Side-chain and backbone recognition in a minibinder against a Streptomyces DUF5959 family protein

An exposed β-sheet poses two chemical problems at once: its backbone groups need precisely placed hydrogen-bond partners, and its side chains put greasy and charged surfaces close together. The target here, a DUF5959 family protein from Streptomyces, offers such a site to a 63-residue minibinder. All structures and changes in binding come from a computational model that evaluates predicted interfaces, and none is measured.

Target sequence: MELVRFEGAGSSVVVRVTGWEGEWFDGEIVVRSGFVEGRVRVGGSREDLEEWGALLDVLEDEEAYEDDDGEVFVGDWPREGRTAYLRVAAEDPLVVEVRDAPGTGICVRVPFALGEEWVSEARERWEAVRGPLSVVGSTLG

Starting binder: GSIYIDKDGNVVAEEDVEDGSIYVEIPENYSKYTSFPLSIKVNGEWIDVSKYTYEELKERLLQ

Co-folded model of the target and the binder:
């Protein structure tokens, strides 16, 4: 199930959730463009899943893209140090990096010129991944 | 330093990497692992980066 999809101009960065083990999800990051194809393991906690939603809230706010003091919002997800992760920078166009810091050290950087509805679409994907988990947790009140 | 590969499959210096461009960075301390199977297209040919050491990539990409 796709948790994350950045797509545009023949390039994509996709995060797929492939399974759960207790409170931990397992997944992969898939990056494609005209000259690069790669996939790397990603994983995290329930808290990391919630943090993706929080990152989307930040990126929906125009203030994230304001260049006060020459810097825009930059967020890493999942938290650096366990698996490969995404670095999302609120530049124009938006920049997504796939960083395999704990493994090979390779970084793949891809800019995306996303439509105005991209956060809304991303939130729908995130809610779909959360839905099965939320339903299980919420049935007990 | 790191090897930077641009969208055309050229090896470029860090200072020549364009803002807002697509690129792949391979660090000098790269150790091949199975954790990031990555292929890049150089001169019309796909190269599986995970099959090579940093020095082998350096030699292969500068041809």
């Amino acid at each position: 199930m796709e948790l994350v999809r950045f797509e545009g101009a023949g390039s994509s960065v996709v995060v797929r959730v492939t399974g759960w083990e207790g409170e931990w999800f397992d997944g992969e990051i898939v990056v494609r463009s005209g000259f690069v194809e790669g996939r790397v393991r990603v994983g995290g906690s329930r808290e990391d899943l919630e943090e993706w939603g929080a990152l989307l809230d930040v990126l929906e706010d125009e203030e994230a893209y304001e260049d006060d003091d020459g810097e825009v919002f930059v967020g890493d997800w999942p938290r650096e140090g366990r698996t490969a992760y995404l670095r999302v920078a609120a530049e124009d166009p938006l920049v997504v990096e796939v960083r395999d810091a704990p493994g090979t050290g390779i970084c793949v950087r891809v800019p995306f010129a996303l439509g105005e509805e991209w956060v809304s679409e991303a939130r729908e994907r995130w809610e779909a991944v959360r839905g099965p988990l939320s339903v299980v947790g919420s049935t007990l009140g | 330093g790191s090897i930077y590969i641009d969208k055309d499959g050229n090896v470029v210096a860090e200072e020549d990497v364009e803002d807002g461009s697509i690129y792949v960075e391979i660090p000098e301390n790269y150790s091949k692992y199975t954790s990031f199977p990555l292929s890049i297209k150089v001169n019309g040919e796909w190269i599986d980066v995970s099959k090579y050491t940093y020095e082998e990539l350096k030699e292969r990409l500068l041809q």

In the starting design, binder strand 3 pairs with the target's backbone at Cys107 and Arg109, and strand 4 at Phe35, Glu37 and Arg39. Each candidate is built on, and compared with, the best design so far, called the baseline. Substitutions always refer to the binder.

The first candidate, I22F with E25H, is predicted to be neutral. On strand 3, Phe22 keeps the isoleucine's contacts with the target's Phe35, Val110 and Pro111 and adds Ser33 and Val36, while His25 preserves the backbone bond to Cys107. The extra reach brings no net gain, and the baseline stands.

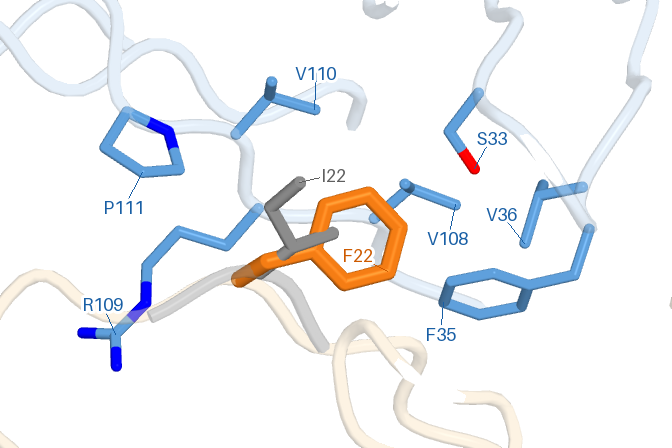
I22F beside target Phe35, Val110 and Pro111, with the old side chain gray, the new one orange and target residues blue. The close-ups each come from a single predicted structure, whose polar contacts are dashed; the text follows the consensus of the predictions, so the two can differ.

With L38G and V49Y, computed binding goes down. Glycine strips strand 4 of a side chain that lay against the target's Val36, Ile106 and Val108. The loop residue Tyr49 reaches target Thr104 and Ile106, but apparently cannot replace that hydrophobic cover.

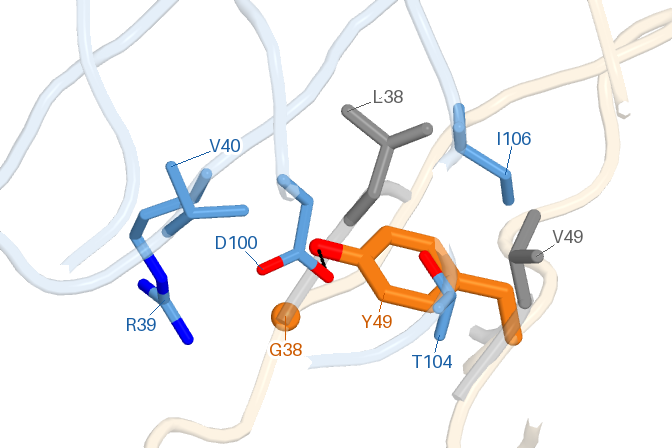
L38G and V49Y near target Arg39, Thr104 and Ile106, with the old binder overlaid on the new pose.

The pair I22K and I40T also ranks worse. Lys22 forms hydrogen bonds to the target's Ala9 backbone and Ser11 but leaves Val110, and Thr40 on strand 4 bonds to the backbone of target Phe35. These polar gains may not repay the cost of removing water from the new groups.

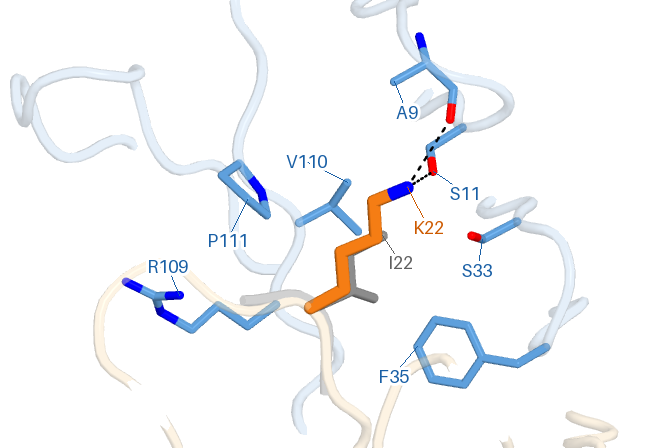
I22K with target Ala9, Ser11, Phe35 and Pro111.

Combining V17E with S21D is predicted to be deleterious. Position 17, on strand 2, has no stable target contact before or after, and Asp21 retains the serine's backbone hydrogen bond with target Arg109. The contacts do not explain the decline.

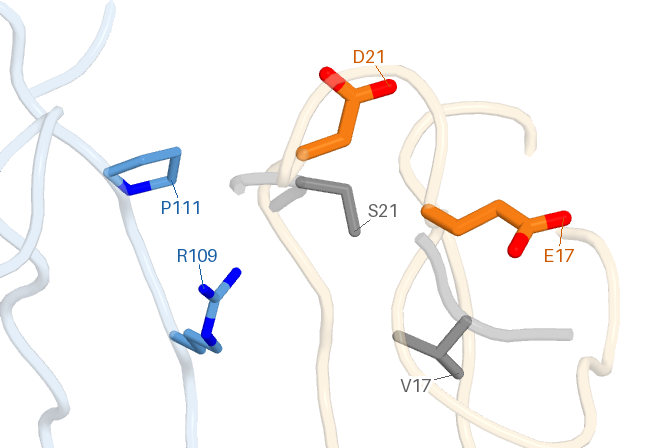
S21D and V17E, shown with target Arg109 and Pro111.

S21G with Y33I is inferior by the score. Gly21 loses the bond to target Arg109, and Ile33 gives up the tyrosine's faint loop contact with target Thr104. A more flexible strand 3 could contribute.

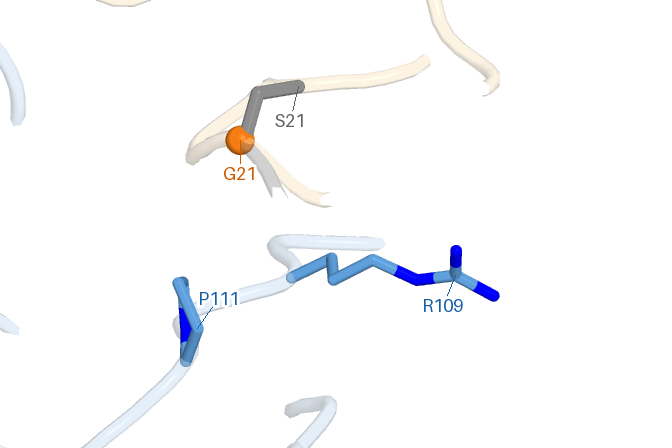
S21G near target Arg109 and Pro111.

For I22R, F36K and L38E together, computed binding falls steeply. The model finds no reliable arrangement of the complex. Three hydrophobic residues become charged, including the loop residue Phe36, which spanned the target's Val40, Val98, Ile106 and Val108. Burying charge there is probably costly, though the blame cannot be divided.

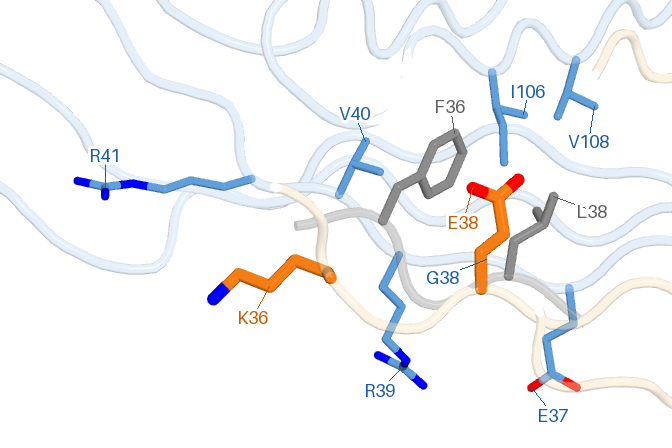
F36K and L38E with target Val40, Ile106 and Val108.

The candidate carrying Y23M, F36L and K41V ranks worse. Met23 and Val41 keep their backbone bonds to target Arg109 and Phe35, respectively. Leu36, however, falls short of the target's Gly38, Val98, Asp100 and Val108, suggesting that hydrophobicity without the ring's breadth is insufficient.

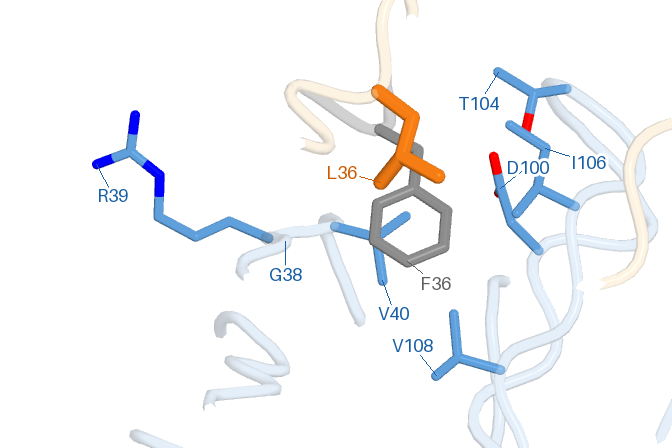
F36L among target Arg39, Val40, Thr104 and Ile106.

K7R, F36A and L38R lower computed binding as well. Arg7 rests on target Phe35 as the lysine did, but Ala36 only grazes Arg39. Arg38 forms a salt bridge with target Asp100 while abandoning Val36, Ile106 and Val108. The ion pair seems a poor exchange for so much nonpolar packing.

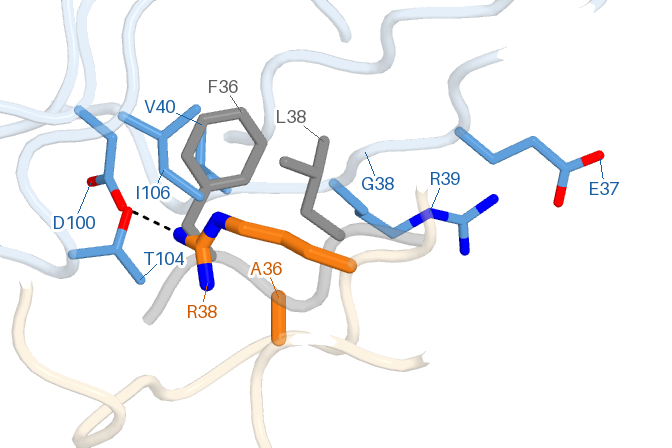
F36A and L38R near target Val40, Asp100 and Thr104, with the old binder superimposed on the new pose.

D6N, Y30W and I40F are jointly predicted to be deleterious. Asn6 remains marginal to the interface, and Phe40 gains contact with the target's Phe35 and Val36. In the loop, Trp30 keeps target Thr104 but loses Ile106, so a larger ring need not cover more.

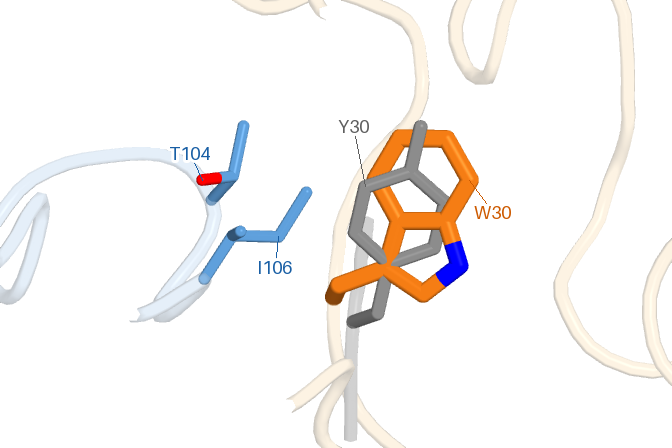
Y30W beside target Thr104 and Ile106.

F36W with P37L leaves the ranking essentially unchanged and is not retained. Trp36 still reaches the target's Val40, Val98 and Val108, although it loses Asp100 and Ile106. Leu37 preserves strand 4's backbone bond to target Arg39. A broad aromatic side chain appears acceptable at position 36.

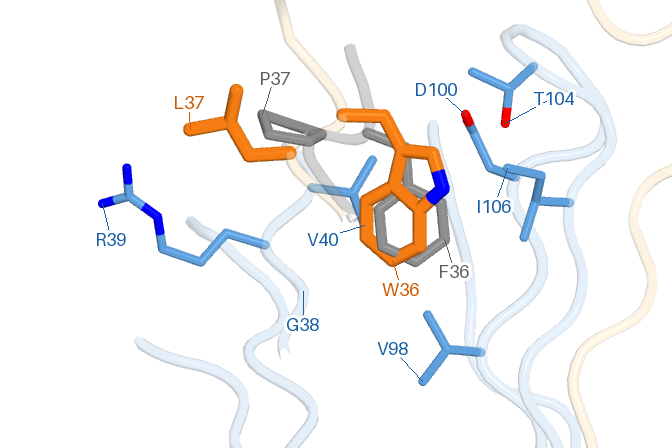
F36W and P37L with target Arg39, Val40 and Val98.

E25P with P37I ranks far worse. No dependable pose emerges. Both original residues made backbone bonds, to target Cys107 and Arg39. Since histidine at 25 and leucine at 37 are tolerated, the likelier cause is Pro25, which lacks the amide hydrogen used in strand pairing.

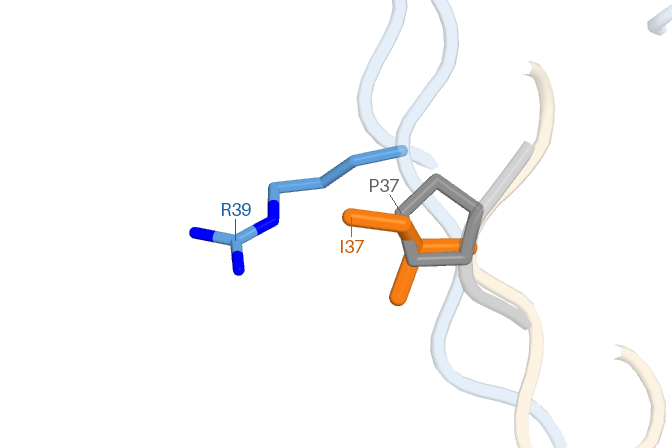
P37I with target Arg39.

The predicted effect of G20F and L38I is neutral, so the baseline remains the starting design. Phe20 on strand 3 finds the target's Glu91, Pro93 and Val95. Ile38 keeps target Val36 and Ile106 and trades Val108 for Gly38, apparently conserving enough hydrophobic bulk.

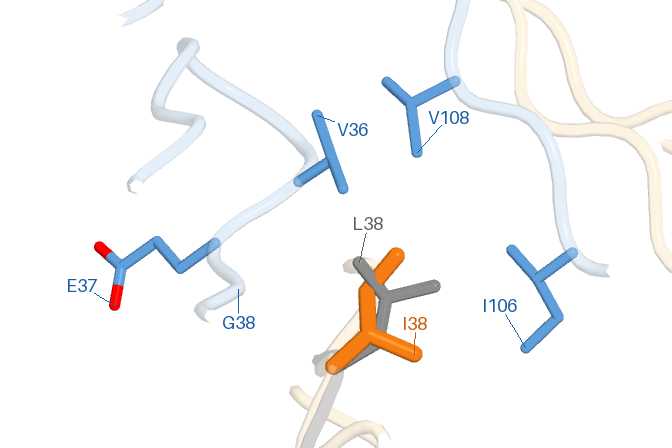
L38I among target Val36, Gly38, Ile106 and Val108.

With G20L and S31T, computed binding goes up, and this candidate becomes the baseline. Leu20 only brushes target Arg109, and the loop residue Thr31 only brushes Gly103 and Thr104. Such faint contacts explain little, although replacing glycine might stiffen strand 3.

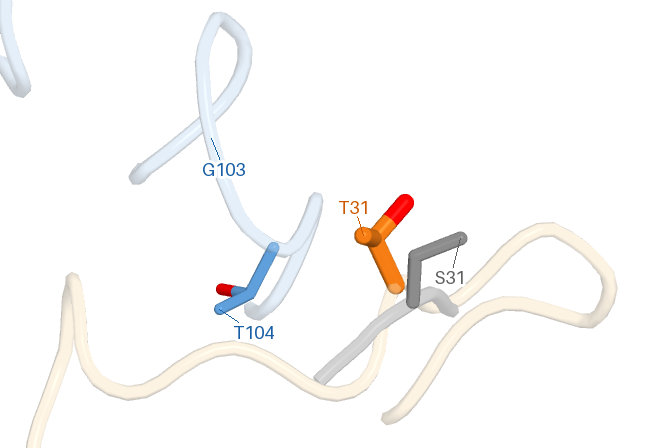
S31T near target Gly103 and Thr104.

E15A with P37Q is predicted to be beneficial, and both are carried forward. Ala15 on strand 2 settles against target Phe35, where glutamate had no lasting contact, and Gln37 keeps the backbone bond to Arg39. The binder's Ala13, Glu18 and Leu20 now meet target Phe35, Ala9 and Pro111, respectively. Losing a charge may let strand 2 approach the ring, but neither substitution is tested alone.

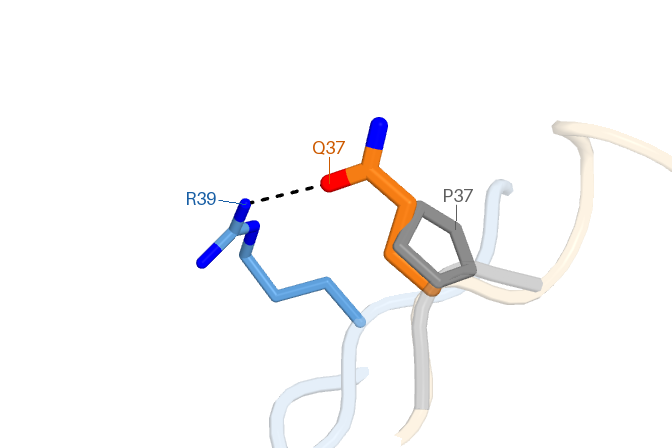
P37Q beside target Arg39.

A15R with L20F is inferior to this baseline by the score. Arg15 leaves target Phe35, as does the binder's Ala13, while Phe20 moves from target Pro111 to Glu91, Pro93 and Val95. Like glutamate, arginine may be too long and polar for the close approach that alanine allows.

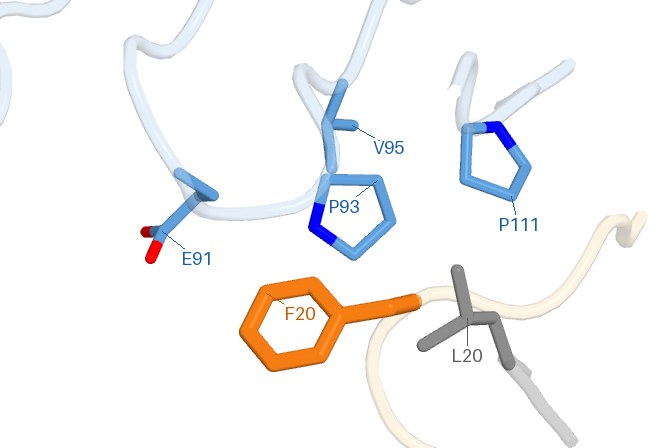
L20F with target Glu91, Pro93, Val95 and Pro111, the old binder laid over the new pose.

A13Y and F36V cause a large drop in computed binding. Tyr13 loses the alanine's contact with target Phe35, and Val36 reaches only the target's Val40 and Thr104. Both the fit of strand 2 and the aromatic cover from position 36 appear to suffer.

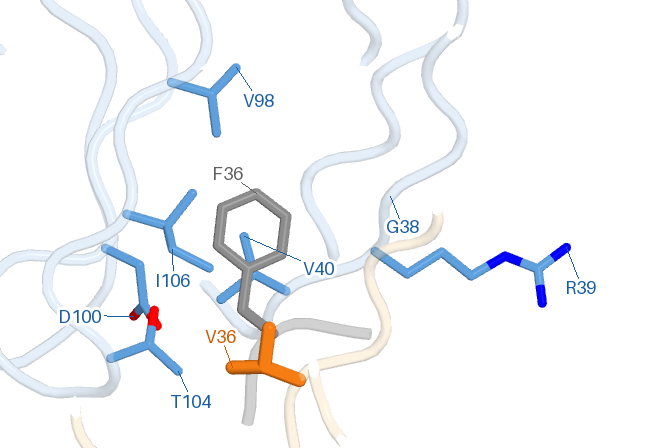
F36V among target Val40, Val98, Thr104 and Ile106.

V17T with I40V likewise ranks far worse. Thr17 loses the valine's light contacts around target Ala9 and Phe35, Val40 of the binder shifts from target Val36 to Phe35, and binder Glu18 leaves Ala9. These modest changes hardly account for so large a fall, though every candidate altering position 17 or 40 ranks lower.

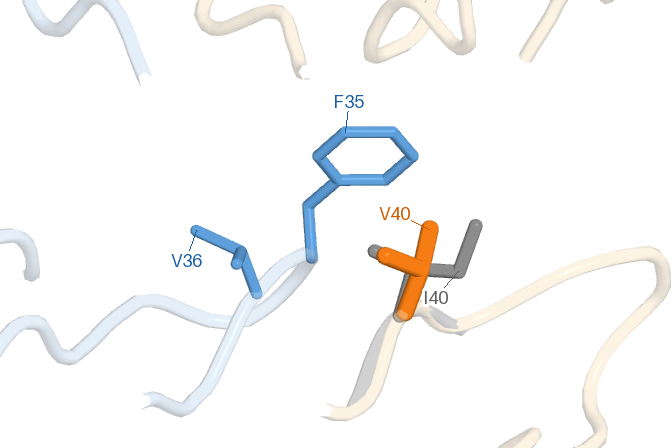
I40V beside target Phe35 and Val36.

The combination of K7S, N29T and Y33D is superior by the score and is adopted. Loop positions 7 and 29 have no stable target contact before or after. Asp33 sits against target Thr104, which tyrosine only skimmed, and binder Glu25 gains a salt bridge with target Arg109. Either contact could help, but no single substitution can be credited.

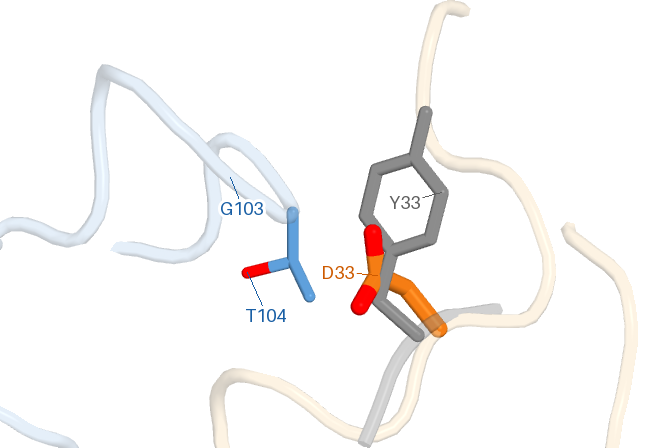
Y33D near target Gly103 and Thr104.

This design is the best overall and ranks far better than the start, with a confidently predicted interface. It carries K7S, E15A, G20L, N29T, S31T, Y33D and P37Q.

Final binder: GSIYIDSDGNVVAEADVEDLSIYVEIPETYTKDTSFQLSIKVNGEWIDVSKYTYEELKERLLQ

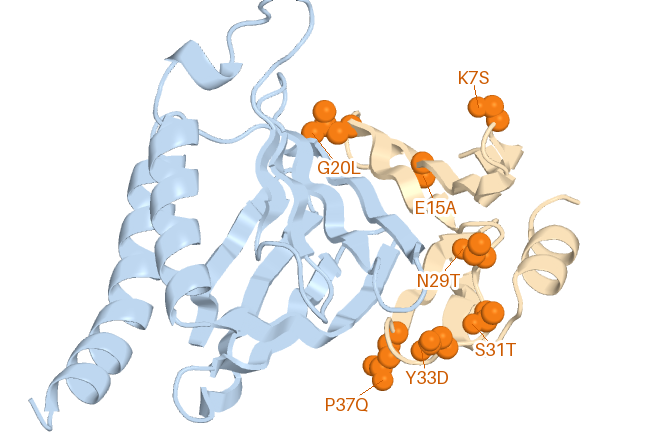
The final complex, with the target pale blue, the binder pale orange and side chains that differ from the start as orange spheres.

The predictions favor a binder that pairs with both target strands, through positions 23 and 25 to Arg109 and Cys107, and through 37, 39 and 41 to Arg39, Glu37 and Phe35. The target's hydrophobic patch, including Val36, Val40, Val98, Ile106 and Val108, is best covered by a large aromatic at binder position 36 and leucine or isoleucine at 38. Around target Phe35, the favored binder residues are a hydrophobe at 22 and alanines at 13 and 15, with Val24 and Trp46 in place throughout. The best design also keeps Val17, Ser21, Tyr30 and Ile40, and has Leu20 against target Pro111 and Glu25 facing Arg109. As most evidence comes from combined substitutions, the warnings are inferences: avoid proline at 25, charge at 22, 36 or 38, smaller side chains at 36 or 38, and bulk at 13 or 15.